Q: The target is a PepSY domain-containing protein from Pseudomonadota, with this sequence: MKTRHLLAALALAPAFAFAHGDIKCDVPKAEWQPQTALQAKLEKDGWKKVRKVKVENGCYEVYGFDENNKRAEKFYNPKTFELVNEVKKP

The starting minibinder is: MKKRYFSIELSPAQTDKKGNLIRSIYTYYPKEESSYFVGTIRNGKVSFYYDVEEPISEETEAKIVKAYREAIKKGIPDSEIEFSIHEYEE

In silico complex, binder last:
């Protein structure tokens, strides 16, 4: 029961407040945690391989293989390491 | 321009489920603000991967191993080792 409601709550978390096509995390650079800390966190959380991290639109964009060994491309808040929404998918 | 400056960065030390000390090795390209996984240090053994997006040269690999061995000789705990390796990629 709680597992289903928790997953639904996570799906409602994405911040899609930015202009169309412009996903931004809007975090001052001084508050950012290092890329290596994000890489280590994702590996600990179950990503099979974090291959690349880059800054895109003020977020950390991560490429690699997720916990199911599936190719993944996800964006993270560079301060909180919370998953932000993907680039728009119709 | 073929020349890209990068540094060698280590993730914060972690302990896996078996108690092995692990650090991941990344290149960091400051101009692009991107990092790429290239290897690991596991219980004092340095290993490099070549199925990665931006592999490093054998010369850079040798510098990493040498720097690691020198740090161990100086008595620096594995978890506290940091490198000062900066390279051009051509």
């Amino acid at each position: 029961m709680k597992t289903r409601h928790l997953l639904a709550a996570l799906a409602l978390a994405p911040a899609f407040a930015f202009a169309h096509g412009d996903i931004k995390c809007d975090v001052p650079k001084a508050e950012w945690q290092p890329q290596t800390a994000l890489q280590a966190k994702l590996e600990k959380d179950g990503w099979k391989k974090v291959r690349k991290v880059k800054v895109e639109n003020g977020c950390y964009e991560v490429y690699g293989f997720d916990e199911n060994n599936k190719r993944a491309e996800k964006f993270y808040n560079p301060k909180t390491f919370e998953l932000v929404n993907e680039v728009k998918k119709p | 321009m073929k020349k890209r400056y990068f540094s060698i960065e280590l993730s914060p030390a972690q302990t896996d489920k078996k108690g092995n000390l692990i650090r991941s090795i990344y290149t960091y390209y400051p101009k692009e603000e991107s990092s790429y996984f290239v290897g690991t240090i596991r219980n004092g053994k340095v290993s490099f991967y070549y199925d990665v997006e931006e592999p490093i040269s054998e010369e850079t690999e040798a510098k990493i191993v040498k720097a690691y061995r020198e740090a161990i000789k100086k008595g620096i705990p594995d978890s506290e080792i940091e490198f000062s390796i900066h390279e051009y990629e051509e």

All structures and outcomes here are predictions from a structural model, plausible but unverified by measurement.

What happens when the binder takes the swap Gln14Tyr?

A: The calculation strongly favors it, and this mutant becomes the best design so far. Gln14, on the binder's second strand, rests against the target's Ala40 and hydrogen-bonds to its backbone. Tyrosine instead lies against Glu43 and Lys44, farther along the same target helix. Its broad ring probably suits the long carbon stems of those charged side chains.

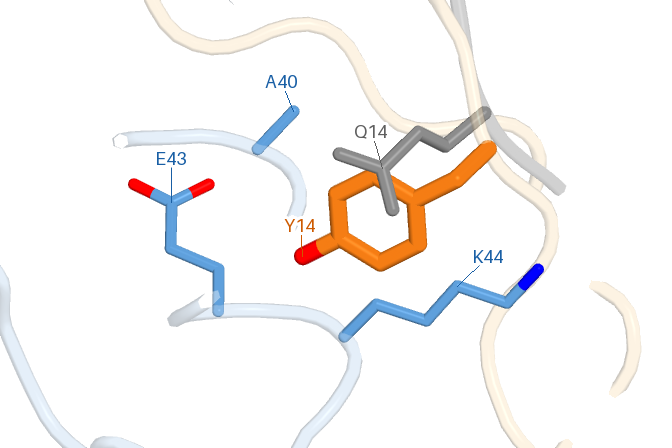
Gln14Tyr is shown with the old side chain in gray, the new one in orange, and target residues Ala40, Glu43 and Lys44 in blue. Throughout, dashed lines are the polar contacts of just the one model drawn; some don't hold up in repeat predictions, and the text doesn't count them.

Q: What about adding Ser11Thr and Thr40Arg together?

A: The pair is strongly disfavored. Beforehand, the binder's loop residue Ser11 only grazes the target's Thr36 and Ala40, and Thr40, on the binder's fourth strand, has no lasting target contact. The mutant cannot be placed reliably on the target, and this result alone doesn't say which swap is responsible.

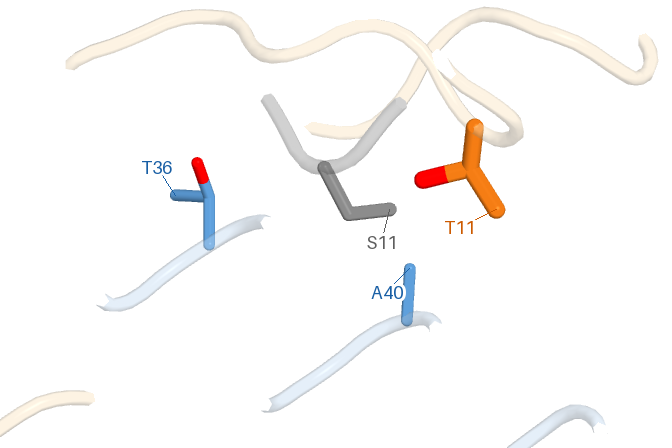
Ser11Thr is overlaid on the earlier pose beside target residues Thr36 and Ala40.

Q: And Thr40Arg by itself?

A: It too is strongly disfavored by the calculation, again with no dependable pose. Arginine here is therefore enough to upset the predicted complex. Since the original threonine has no steady partner on the target, the contacts don't explain why.

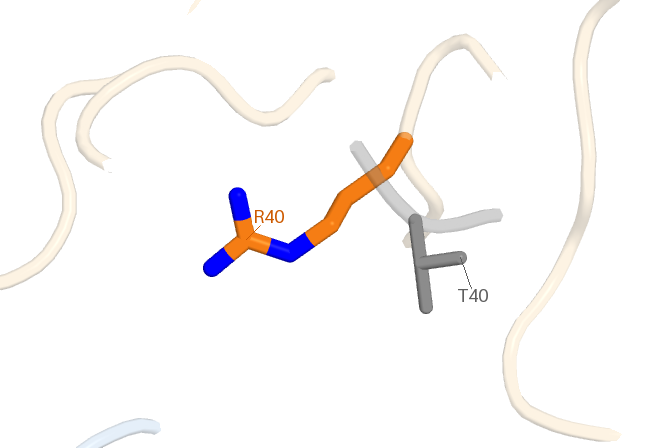
Thr40Arg is overlaid on the earlier pose, with no target residue near enough to draw.

Q: How does Ser35Glu fare?

A: The calculation heavily disfavors it. Ser35, on the binder's fourth strand, pairs backbone to backbone with the target's Val53 and hydrogen-bonds to its Gln35 and Gln39. With glutamate, no convincing complex emerges. A longer, charged side chain may not fit where the target's strand and helix meet.

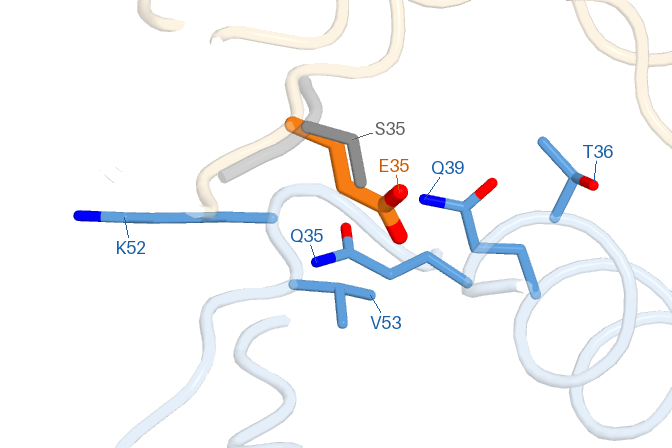
Ser35Glu is set on the earlier pose among target residues Gln35, Thr36, Gln39, Lys52 and Val53.

Q: What do Tyr14Arg and Ser34Arg do in combination?

A: They are strongly disfavored. The binder's Tyr14 lies against the target's Glu43 and Lys44, and its fourth-strand Ser34 against the target's Lys54, but the mutant's placement is uncertain. Each arginine would bring a positive charge near a lysine, so repulsion is plausible, though neither swap can be singled out.

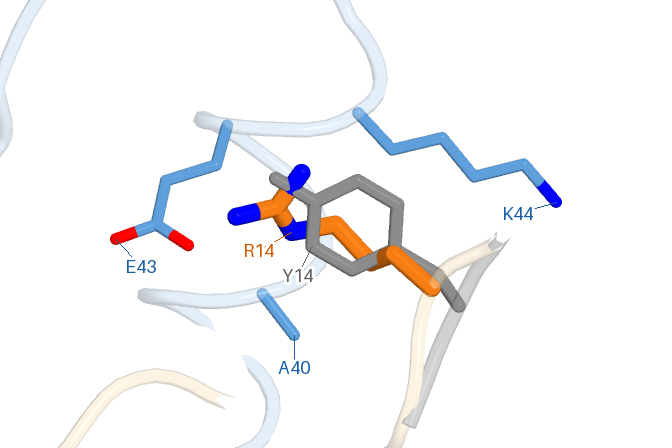
Tyr14Arg is overlaid on the earlier pose near target residues Ala40, Glu43 and Lys44.

Q: What is the outcome of Glu33Asp?

A: This swap is disfavored by the calculation. Glu33, on the binder's fourth strand, forms a salt bridge with the target's Lys29, a backbone hydrogen bond to its Gln35, and backbone pairing and packing with its Val55. Aspartate keeps all of these and adds a hydrogen bond to Gln35. The shorter side chain may hold the charge less comfortably, but the contacts show no clear cause.

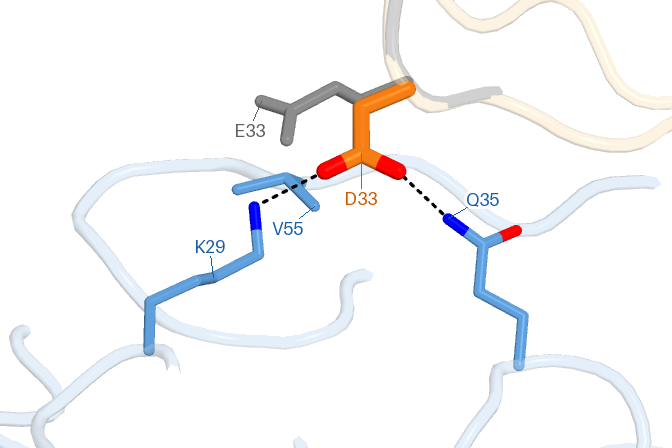
Glu33Asp appears with target residues Lys29, Gln35 and Val55.

Q: And Ser11Thr on its own?

A: It is favored by a wide margin and joins Tyr14 in the best design so far. Where serine only brushes the target's Thr36 and Ala40, threonine settles against Gln39 and Ala40, its extra methyl group probably filling a small gap beside the helix. The binder's Tyr14 also gains a hydrogen bond to the target's Glu43, and its Tyr26 gains contact with the target's Val50. Thr40Arg apparently masks this benefit when the two come together.

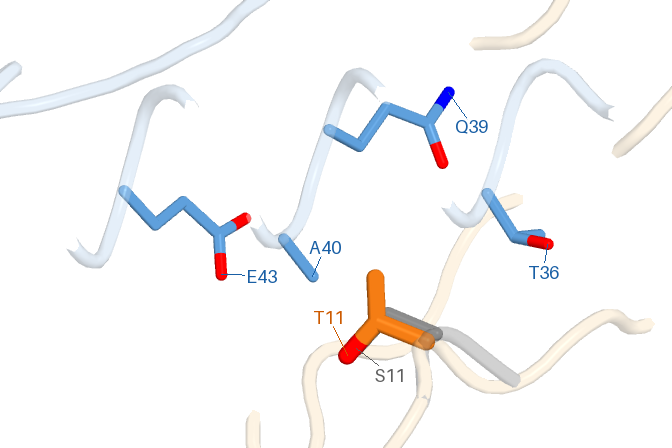
Ser11Thr appears with target residues Thr36, Gln39, Ala40 and Glu43.

Q: What does Tyr26Arg do to that design?

A: The calculation strongly disfavors it. From the binder's third strand, Tyr26 touches the target's Gln39 and Val50 and hydrogen-bonds to Glu43 and the Val50 backbone. Arginine keeps that backbone bond and both touches and bonds to Gln39, but gives up the Glu43 bond and the packing against Val50. Elsewhere, the binder's Thr11 loses the target's Ala40 and its Ser35 loses the bond to Gln39, although its Glu9 now meets the target's Thr36. The rigid ring seems to organize this patch better than a flexible chain.

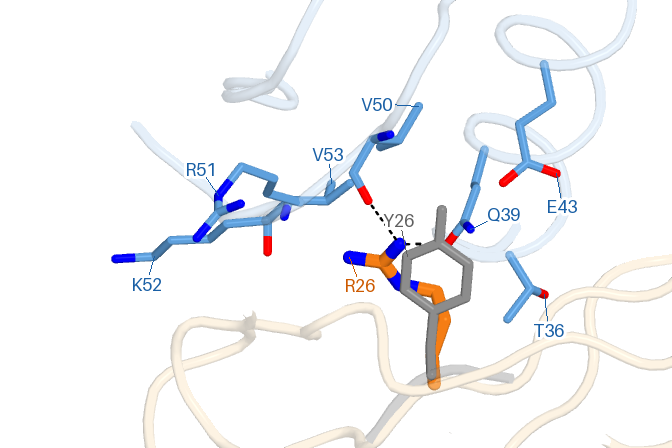
Tyr26Arg is shown among target residues including Gln39, Glu43 and Val50.

Q: How about Lys18Asn?

A: The calculation is essentially indifferent, and the swap is not kept. Neither side chain at this binder loop position makes steady contact with the target, which is probably why it matters so little.

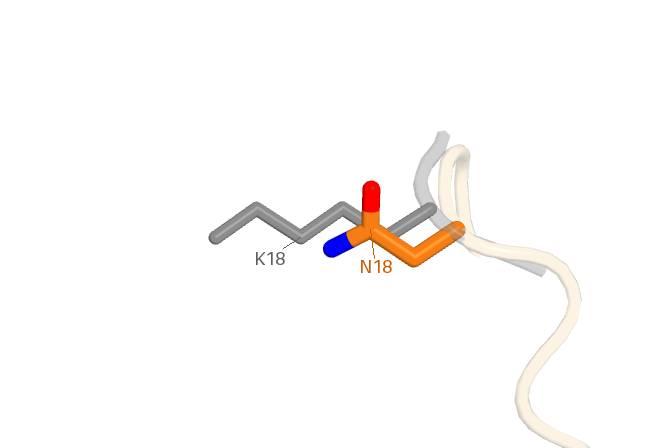
Lys18Asn is shown with no target residue close enough to draw.

Q: What comes of Tyr28Trp together with Phe37Tyr?

A: This mutant is favored, and both swaps enter the best design so far. On the binder's third strand, Trp28 leans on the target's Gln35 just as tyrosine does. On the fourth, Tyr37 retains phenylalanine's backbone pairing and packing with the target's Arg51. The binder's Glu33 and Ser35 lose their hydrogen bonds to Gln35. Larger aromatic side chains may compensate by covering more surface, but the gain can't be assigned to either swap alone.

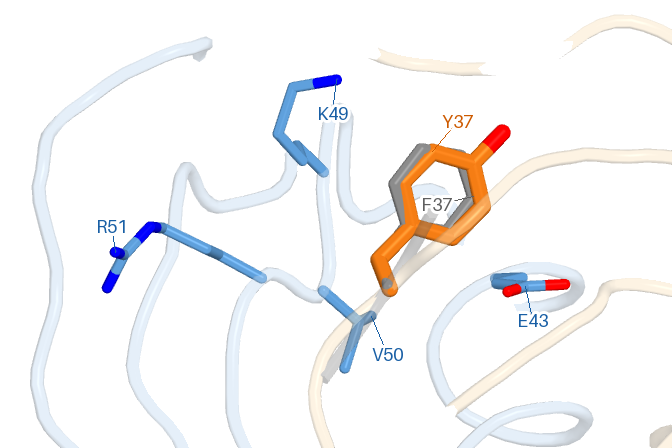
Phe37Tyr appears with target residues Glu43, Lys49, Val50 and Arg51.

Q: And Ser35Glu combined with Tyr36Glu?

A: These are heavily disfavored by the calculation. In the best design so far, the binder's Ser35 bonds to the target's Gln39 and Val53, and its neighbor Tyr36 lies along the target's Lys52. The mutant has no trustworthy pose. Ser35Glu has a similar effect alone, so this says little about Tyr36Glu.

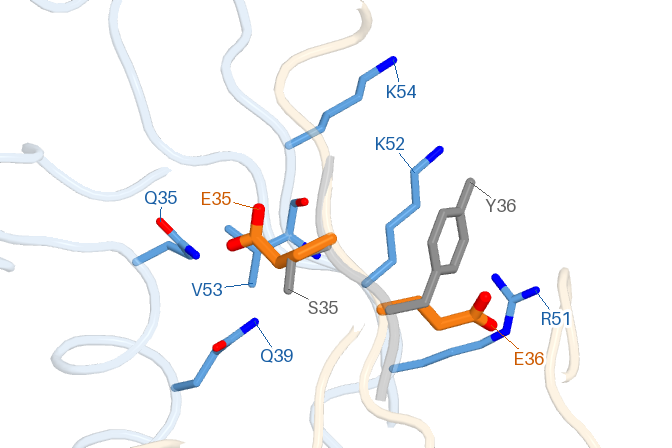
Ser35Glu and Tyr36Glu are set on the earlier pose near target residues including Gln39, Lys52 and Val53.

Q: What about Lys17Tyr with Asp51Glu?

A: The calculation strongly disfavors the pair. Both sit in binder loops, where Lys17 has no regular target partner and Asp51 forms a salt bridge with the target's Arg51. The mutant's position on the target is unresolved. A longer acid might misalign the bridge, or tyrosine might alter its own loop, and the two effects can't be separated.

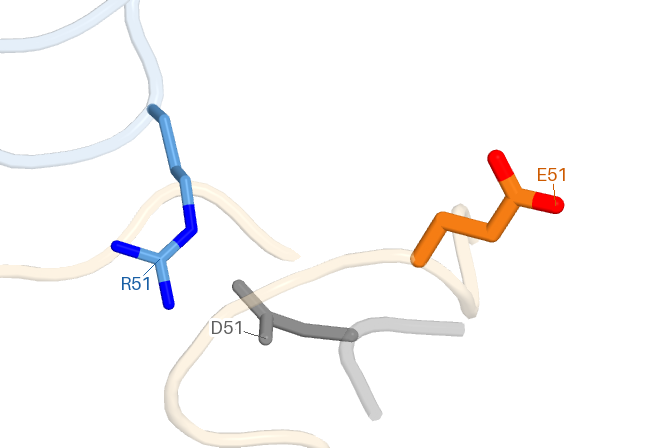
Asp51Glu is overlaid on the earlier pose beside the target's Arg51.

Q: How does Tyr14Leu compare?

A: It is disfavored. Leucine still touches the target's Ala40, Glu43 and Lys44, but cannot supply tyrosine's hydrogen bond to Glu43. The binder's Pro12 gains contact with Ala40, and its Glu53 gains a salt bridge to the target's Lys52, yet these apparently don't make up for the ring and its hydroxyl.

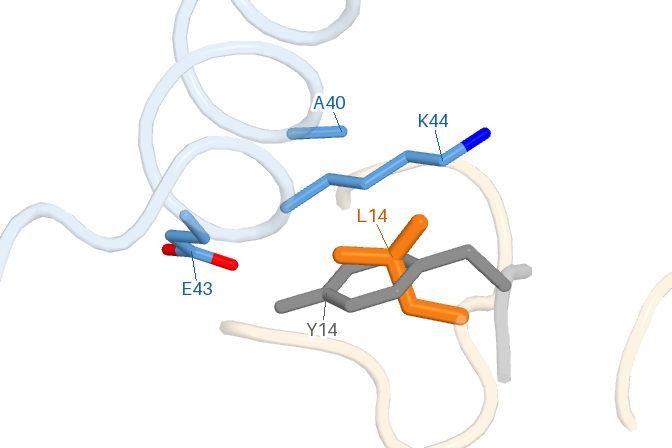
Tyr14Leu appears with target residues Ala40, Glu43 and Lys44.

Q: What happens with Trp28Thr?

A: That swap is strongly disfavored by the calculation. Tryptophan covers the target's Gln35, whereas threonine makes no sustained target contact. The binder's Ser35 regains its hydrogen bond to Gln35, which suggests that a large ring over this glutamine is worth more than that bond.

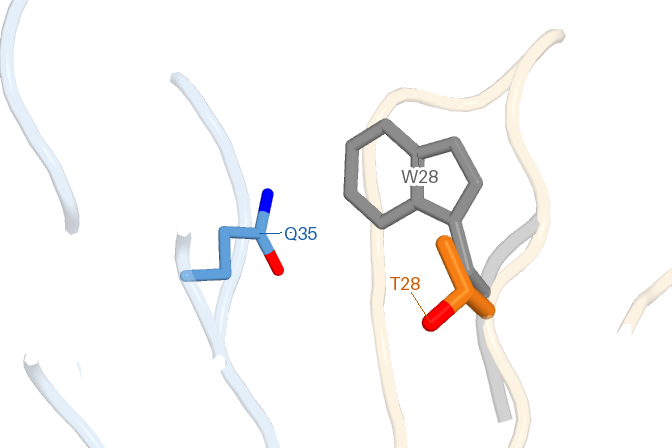
Trp28Thr is shown beside the target's Gln35.

Q: And Tyr14Lys?

A: The calculation disfavors it by a large margin. Lysine forms a salt bridge with the target's Glu43, but tyrosine's packing across Ala40, Glu43 and Lys44 disappears. Matching a charge seems a poor substitute for covering the helix, perhaps because water competes well for exposed charges.

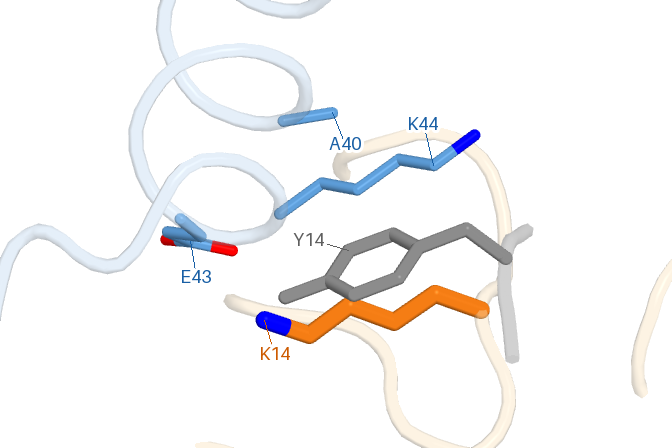
Tyr14Lys is shown next to target residues Ala40, Glu43 and Lys44.

Q: What does Tyr14Ala give?

A: A strongly disfavored mutant. Alanine loses both the packing on the target helix and the hydrogen bond to its Glu43, though the binder's Glu53 picks up a salt bridge to the target's Lys52. Leucine keeps the packing and costs less, so nonpolar bulk probably supplies much of this position's value.

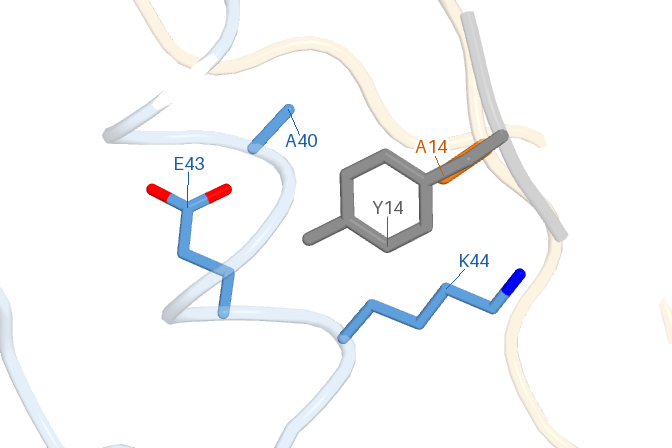
Tyr14Ala appears beside target residues Ala40, Glu43 and Lys44.

Q: How does Tyr49Glu turn out?

A: It is about neutral in the calculation, so Tyr49 stays. That residue, on the binder's fifth strand, rests on the target's Lys49, which glutamate only skims. Meanwhile the target's Arg51 gains a hydrogen bond from the backbone of the binder's Asp51 and packing from its Glu53, possibly offsetting the loss.

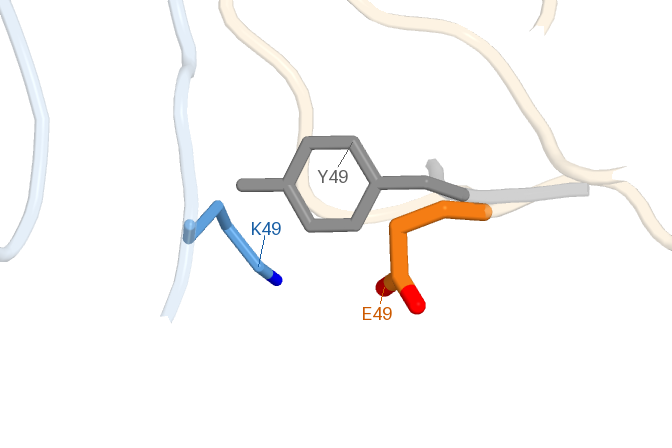
Tyr49Glu is shown with the target's Lys49.

Q: What about Ser35Glu alone, now that Thr11, Trp28 and Tyr37 are present?

A: It remains strongly disfavored. Serine bonds to the target's Gln39 and pairs with its Val53 backbone, while glutamate again leaves the binder without a credible placement. The swaps made elsewhere don't appear to create room for a long acid here.

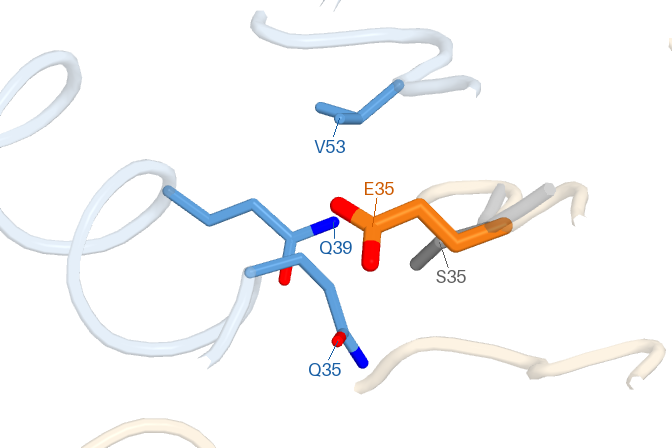
Ser35Glu is overlaid on the earlier pose with target residues Gln35, Gln39 and Val53.

Q: And Glu33Leu with Tyr36Trp?

A: The calculation heavily disfavors this mutant. The binder's Glu33 bridges to the target's Lys29 and pairs with its Val55, while Tyr36 lies against the target's Lys52. After the swaps, no reliable complex is predicted. Leucine cannot form the salt bridge and tryptophan may crowd the paired strands, so either could be responsible.

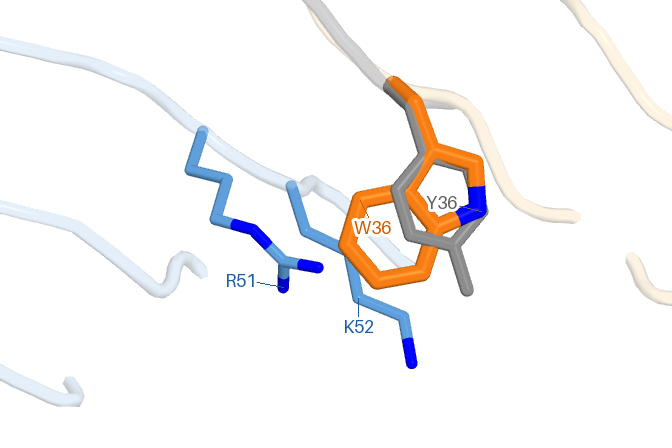
Tyr36Trp is set on the earlier pose near target residues Arg51 and Lys52.

Q: Which design comes out best overall?

A: The one carrying Ser11Thr, Gln14Tyr, Tyr28Trp and Phe37Tyr. The calculation strongly favors it over the start and predicts its interface with confidence.

Its sequence is: MKKRYFSIELTPAYTDKKGNLIRSIYTWYPKEESSYYVGTIRNGKVSFYYDVEEPISEETEAKIVKAYREAIKKGIPDSEIEFSIHEYEE

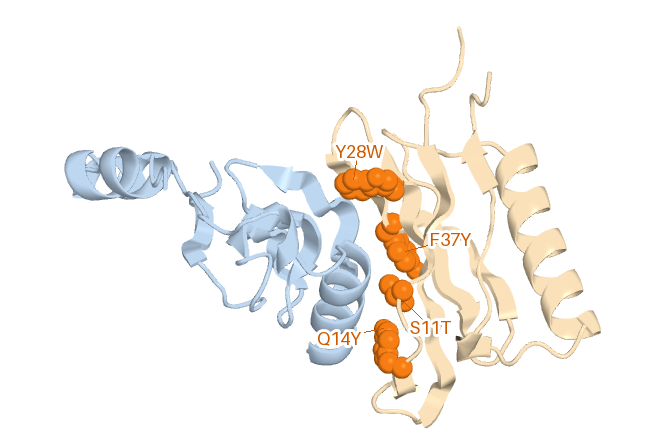
The whole final complex shows the target in pale blue and the binder in pale orange, with side chains that differ from the start as orange spheres.

Q: What does this target want from a binder?

A: The predictions favor a binder that pairs with the target's strand and covers the neighboring helix. The binder's Glu33, Ser35 and Tyr37 make the backbone pairing, with the target's Val55, Val53 and Arg51 respectively. Position 33 does better with glutamate than aspartate opposite the target's Lys29, and position 35 suits a small, polar serine. Alongside, the binder's Ser34 and Tyr36 meet the target's Lys54 and Lys52, and its acidic Asp51 and Glu53 bridge to the target's Arg51.

Over the helix, the predictions favor close packing. That means threonine at binder position 11, against the target's Thr36, Gln39 and Ala40, and a large aromatic at 28, over its Gln35. It also means tyrosines at 14 and 26, which combine ring contact with hydrogen bonds to the target's Glu43.

They argue against glutamate at binder position 35, small side chains at 14 or 28, and trading the rings at 14 or 26 for flexible, positive chains. They also disfavor arginine at binder position 40, even though the threonine there makes no steady contact with the target.